The target was a sulfurtransferase TusA family protein from an Anaerolineae bacterium.

Target sequence: MANIEITFEKIWETDTWYDAGDKGCAEGPIQEIAAIMRELGPGQTLEIHATDPTVRIDLPAWARLTGHEVVEEREHHYLLRRGDF

Starting minibinder sequence: SRLIREARENMEEIIRLLRRGPDSERVQREIVRLLREIVDDLERLVARGNERARPALELLGSIANEADEDIEKAVRSLAGVADDVRDFLQRLN

Nothing was assayed; every structure and every effect on binding was predicted by a model.

In the first round, with L59->W, V85->Y and F88->K in place, the target was predicted to be engaged far worse than by the starting design. Binder L59, on helix 3, had rested against target D58, A61 and W62, while F88 and, more loosely, V85 on helix 4 had met target L65. The variant had no reliable docking. Bulky rings may have crowded the interface, or lysine may have suited the nonpolar leucine poorly. The starting design remained the incumbent.

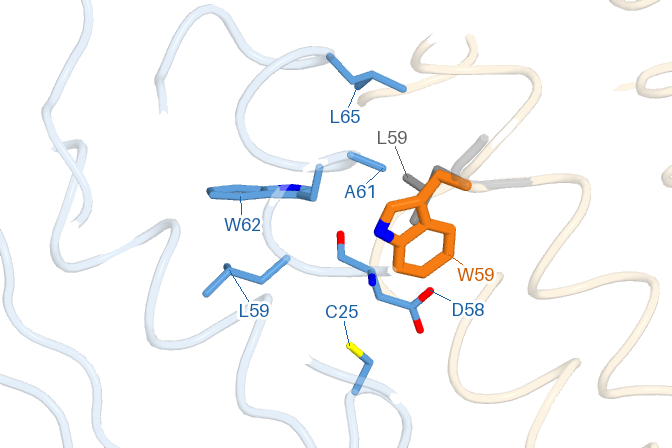
L59->W laid onto the earlier pose near target D58, A61 and W62, with the old side chain gray, the new one orange and target residues blue. These views use one predicted model apiece and draw its polar contacts as dashes; the text goes by what most predictions agree on, which may be fewer bonds.

Owing to L59->I, K73->D and D84->E, the modelled complex weakened greatly. Binder I59 kept target W62 but lost D58 and A61. On helix 4, D73 still lay against target A26, and E84 preserved the hydrogen bond to target W62. Binder S77 left target A26, however, and binder R91 lost its hydrogen bond to the target L65 backbone. Branching at position 59 or the reversed charge at 73 could have been responsible.

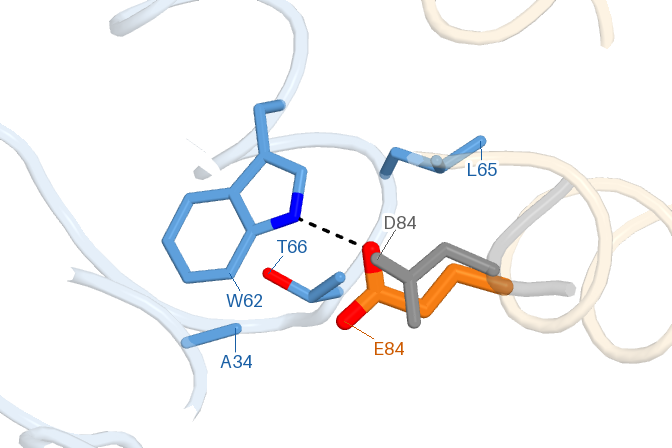
D84->E beside target W62, L65 and T66.

Introduced next, I4->V on helix 1 and G61->E on helix 3 gave an improved predicted affinity. Neither position touched the target steadily, before or after. Yet binder R76 now met target A26, S77 traded packing on A26 for a hydrogen bond to its backbone, and V81 reached target I30. Replacing a flexible glycine may have steadied helix 3, though neither swap was tried alone. Both were carried forward in a new incumbent.

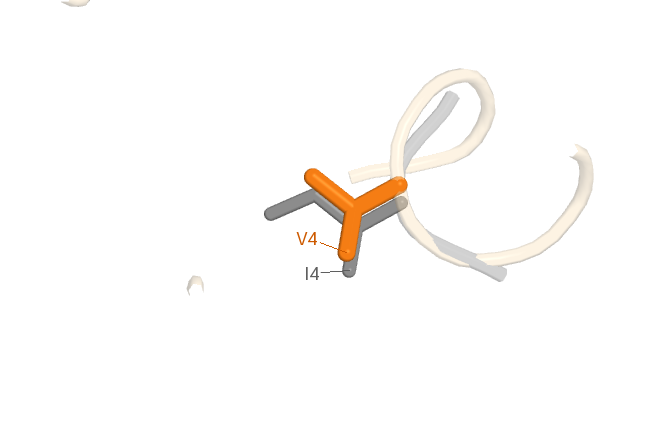
I4->V, with no target residue close enough to draw.

In this binder, L59->Y, S62->H and D84->T sharply reduced predicted binding. No dependable pose emerged. The swaps had replaced the leucine against target W62 and the side chains that hydrogen-bonded to target D58 and W62. Larger rings on helix 3 plausibly did not fit, and threonine may have been too short to stand in for aspartate.

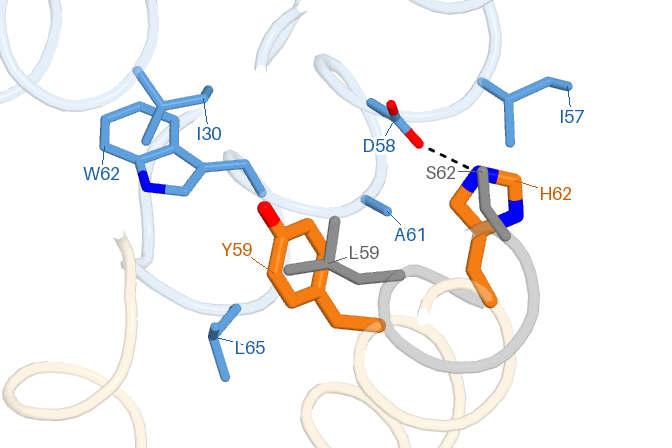
L59->Y and S62->H near target I57, D58, A61 and W62.

With D41->S and F88->H in place, the target was expected to be engaged about as well as by the incumbent. Position 41, on helix 2, stayed clear of the target. Binder H88 covered target L65 as phenylalanine had and added a hydrogen bond to its backbone, suggesting that this site accepted a polar ring. Having brought no gain, the swaps were not kept.

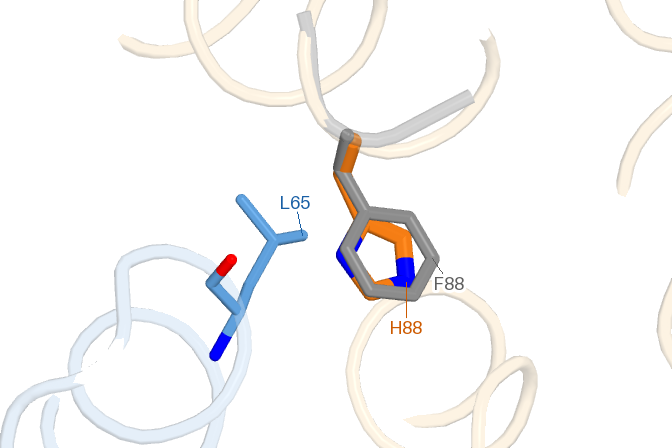
F88->H beside target L65.

The pair S62->H and F88->L left the computed complex much weaker. Binder H62 retained serine's hydrogen bond to target D58 and also pressed against target T54 and I57. L88 still met target L65, although binder R91 lost its backbone hydrogen bond there. Histidine may have been too large for a site that serine fitted, despite its added contacts.

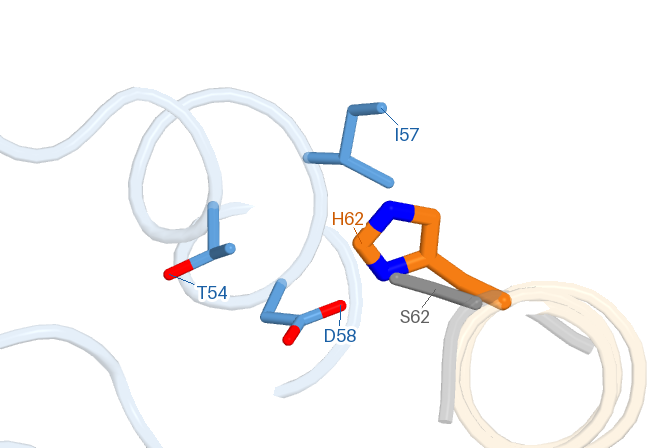
S62->H among target T54, I57 and D58.

Introduced alone, G80->Y improved the predicted affinity. The glycine on binder helix 4 had only grazed target Q31, whereas tyrosine spread across target A26, E27, G28 and Q31. Its ring probably filled vacant space, helped by the absence of a side chain on G28. This variant became the incumbent.

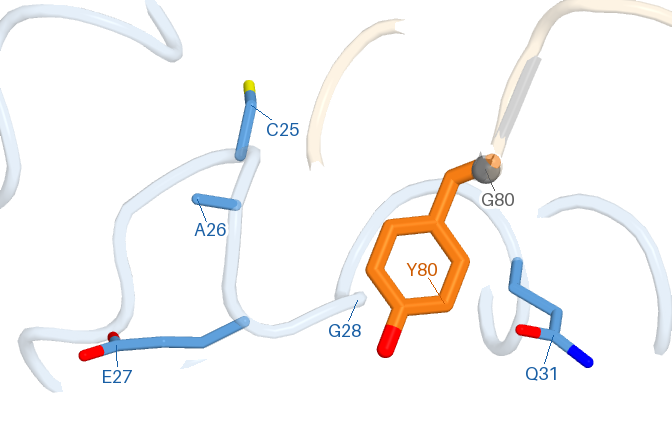
G80->Y against target A26, E27, G28 and Q31.

In the following round, E69->A did not appreciably alter predicted binding. Neither residue at this helix 3 position made lasting contact with the target, so the charge appeared dispensable. The incumbent kept its glutamate.

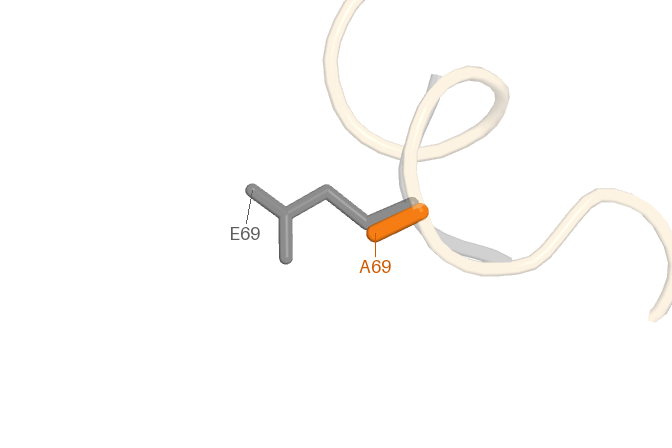
E69->A, with no target residue within drawing range.

With E58->Q, K73->L and S77->W in place, the modelled binder engaged the target far worse than the incumbent did. Binder Q58 turned a salt bridge with target R64 into a hydrogen bond, while L73 stayed on target A26. W77 gave up serine's bond to the A26 backbone, instead meeting target C25, A26 and I30 and hydrogen-bonding to D58. Binder R76 came away from target A26, and Y80 from target E27, suggesting that tryptophan had wedged helix 4 outward.

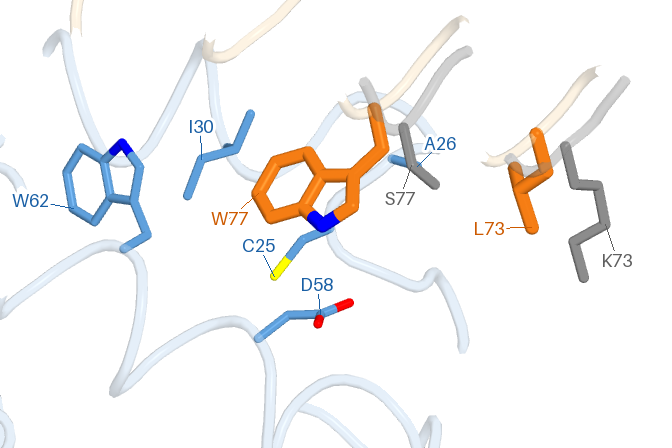
S77->W and K73->L near target C25, A26, I30 and D58.

Owing to A56->L and E58->M, both on helix 3, the predicted complex weakened. Binder L56 settled onto target L65, which alanine had scarcely reached, but M58 lost the salt bridge to target R64 and only skimmed I57 and A61. Binder P55 also left target L65, and L59 left target W62. The new leucine may have gained its contact by displacing its neighbours.

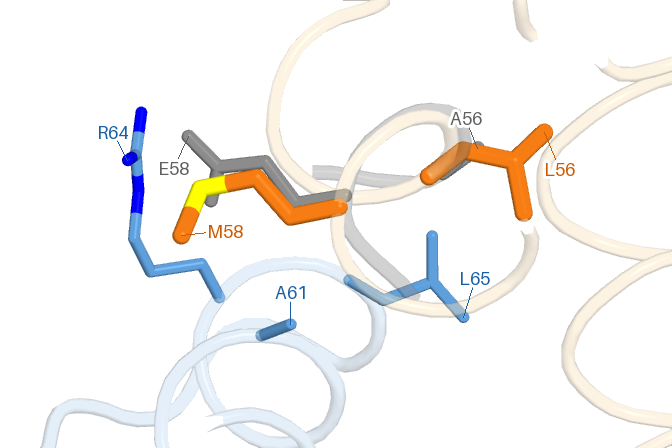
E58->M and A56->L near target A61, R64 and L65.

Together, E13->R, N50->M and E66->R raised the computed affinity. Positions 13, on helix 1, and 50, in a loop, remained away from the target. On helix 3, where E66 had found no steady partner, R66 lay against target T54 and formed a salt bridge with target D58. Binder S77 also gained target C25, and V81 gained target W62. Offering a positive charge to the aspartate was the likeliest benefit, though it was not isolated. All three swaps entered the incumbent.

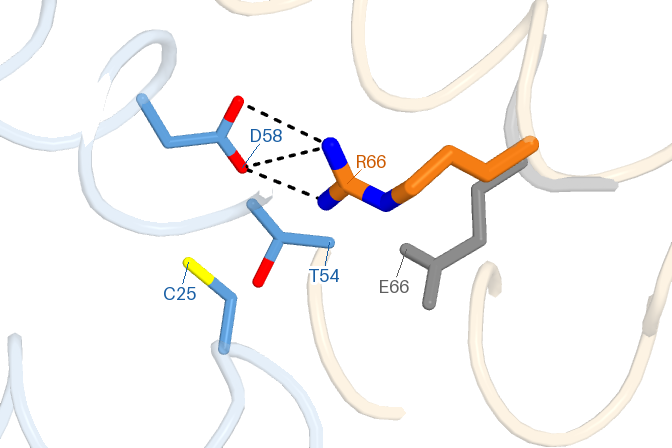
E66->R beside target T54 and D58.

In this background, P55->F, L59->R and R66->H greatly reduced predicted binding. The variant could not be placed with confidence. It had exchanged the compact proline against target R64 and L65 for a large ring, put a charge where leucine met target W62, and removed the arginine paired with target D58. Any of these could have unseated helix 3.

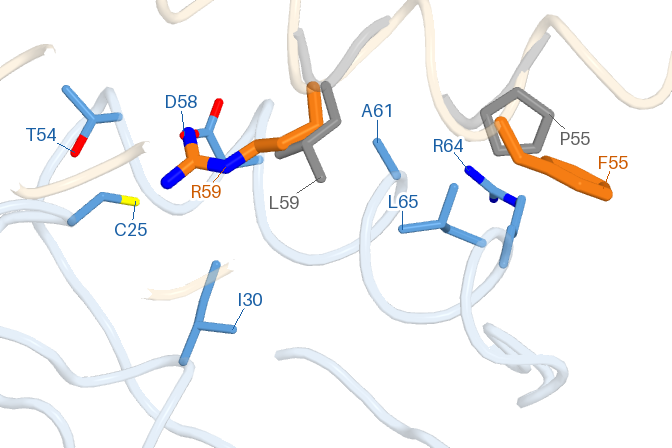
P55->F and L59->R laid onto the earlier pose near target D58, A61, R64 and L65.

With E58->N alone, the target was predicted to be engaged about as well as by the incumbent. Binder E58 no longer held its salt bridge to target R64 and merely brushed target A61, as asparagine also did. The glutamate therefore seemed unnecessary at this stage, but the swap was not adopted.

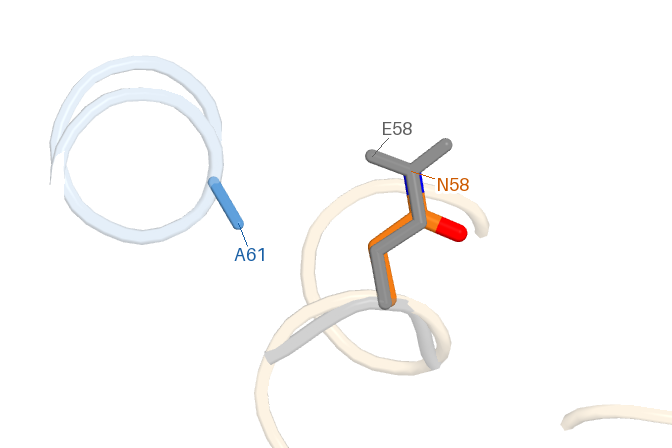
E58->N near target A61.

After S62->E, R66->N and D84->N, the modelled complex weakened severely. Binder N84 preserved aspartate's contacts with target W62 and T66. In contrast, N66 lost the salt bridge to target D58, and E62 replaced a hydrogen bond to that aspartate with a nearby negative charge. Repulsion probably contributed, and the return of the bridge from binder E58 to target R64 did not compensate.

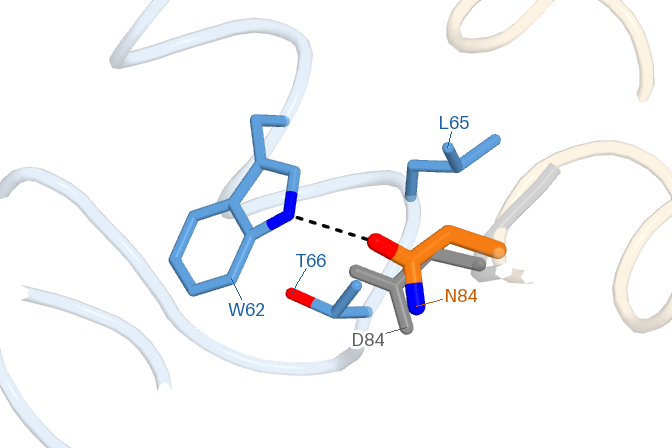
D84->N beside target W62, L65 and T66.

Introduced together, I63->V and F88->I compromised the predicted affinity. Binder position 63, on helix 3, still only grazed target D58, and I88 still lay on target L65, but binder V81 lost target W62. These contacts did not clearly explain the decline, although both new residues branch near the backbone and may have suited their helices less well.

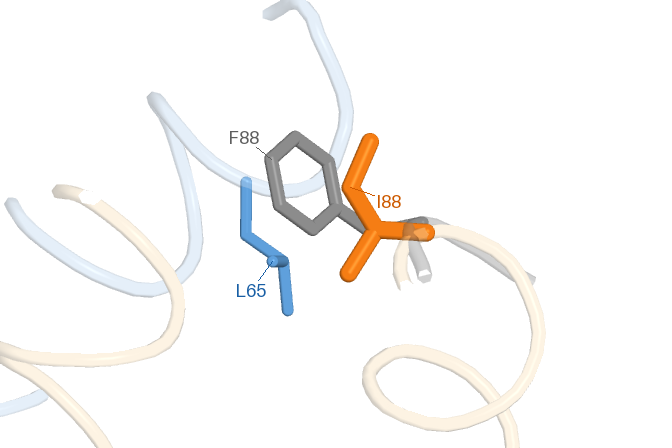
F88->I beside target L65.

On helix 4, R76->Q, F88->L and R91->V left predicted binding essentially unaltered. Binder Q76 kept target A26, and L88 kept target L65. R91 had by then only a faint contact with L65, which valine lacked. Neither arginine appeared essential, and leucine's acceptance at 88 pointed to S62->H as the main cause of the loss in the sixth round. The incumbent stood.

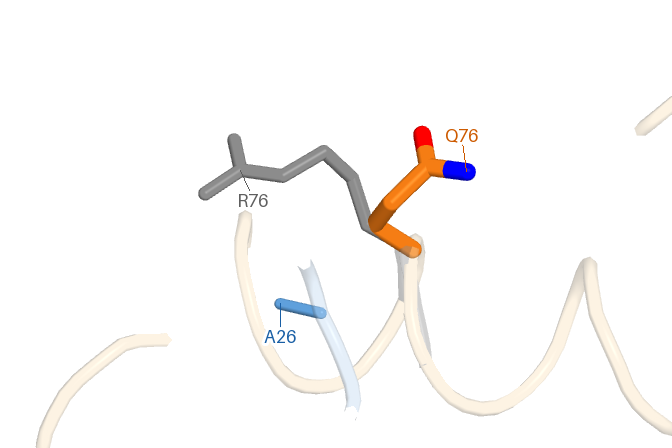
R76->Q beside target A26.

With V85->Y and R91->Q in place, computed engagement of the target was far worse than the incumbent's. Binder Y85 leaned on target L65, which valine had hardly touched, while Q91 made no steady contact. The contacts alone did not account for the drop. Since position 91 had just tolerated valine, crowding by the tyrosine was the stronger suspicion.

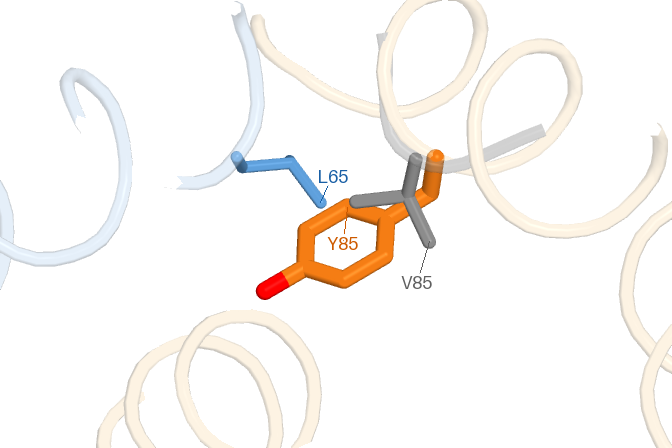
V85->Y beside target L65.

Owing to S62->P and F88->L, the predicted complex became far weaker. No trustworthy pose was found. Leucine at 88 had already been tolerated, which implicated proline: it lacks the hydroxyl that bonded to target D58 and tends to disrupt the middle of a helix.

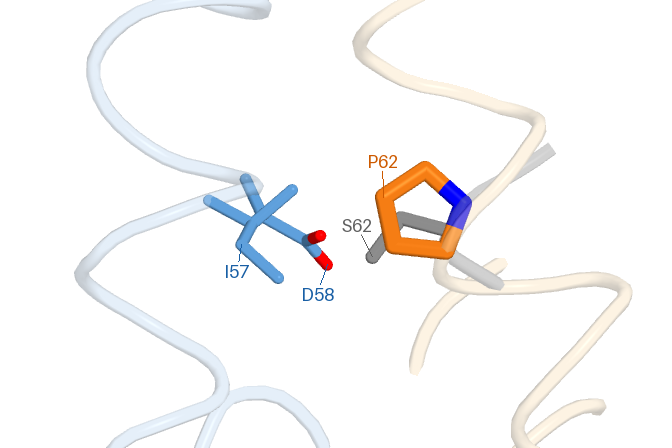
S62->P laid onto the earlier pose near target I57 and D58.

Introduced into the incumbent, L59->I and Y80->Q lowered the expected affinity. Binder I59 kept target W62 but exchanged D58 for A61. Q80 retained target G28 and Q31 but lost E27, and binder V81 shifted from target W62 to I30. Glutamine probably covered less surface than the ring, though isoleucine could also have contributed.

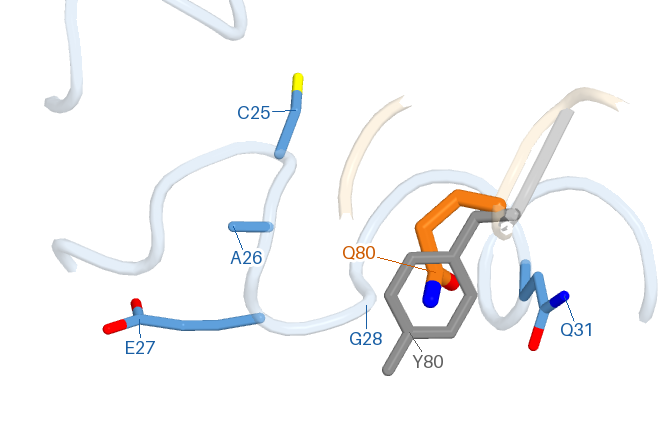
Y80->Q near target E27, G28 and Q31.

The best design overall was thus the one from the eleventh round, carrying I4->V, E13->R, N50->M, G61->E, E66->R and G80->Y. It had a confidently modelled interface and was predicted to bind far better than the starting design.

Final sequence: SRLVREARENMERIIRLLRRGPDSERVQREIVRLLREIVDDLERLVARGMERARPALELLESIANRADEDIEKAVRSLAYVADDVRDFLQRLN

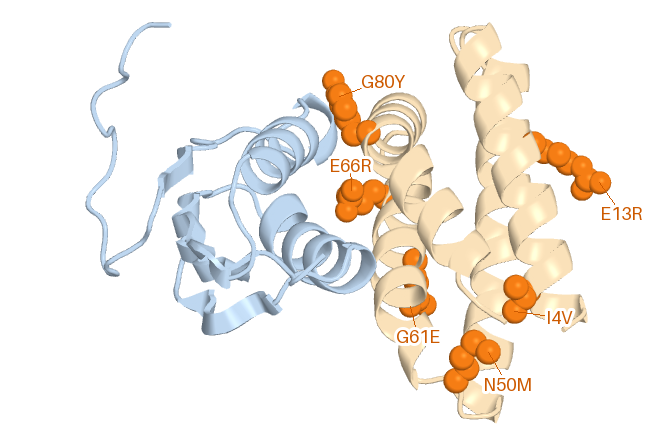
The final complex, with the target pale blue, the binder pale orange and side chains that differ from the start shown as orange spheres.

The predictions favored a binder that met this target with helices 3 and 4. On helix 3, they favored compact P55 against target R64 and L65, leucine at 59 against target D58 and W62, and small, polar S62 together with positive R66 around target D58. On helix 4, K73, R76 and S77 gathered at target A26, with the serine bonding to its backbone, while aromatic Y80 covered target E27, G28 and Q31. Binder V81 supplied a small nonpolar contact to target W62, and D84 a hydrogen-bond acceptor. Position 88 needed to cover target L65, which phenylalanine, leucine and histidine all managed.

The predictions disfavored negative charge beside target D58, proline at binder position 62, replacement of binder L59, and added bulk at binder positions 55, 56, 62, 77 and 85, although these changes were all tried in combinations. Extra contacts were no guarantee of better predicted binding, and the clearest gain from a large side chain came where a glycine had left room for it.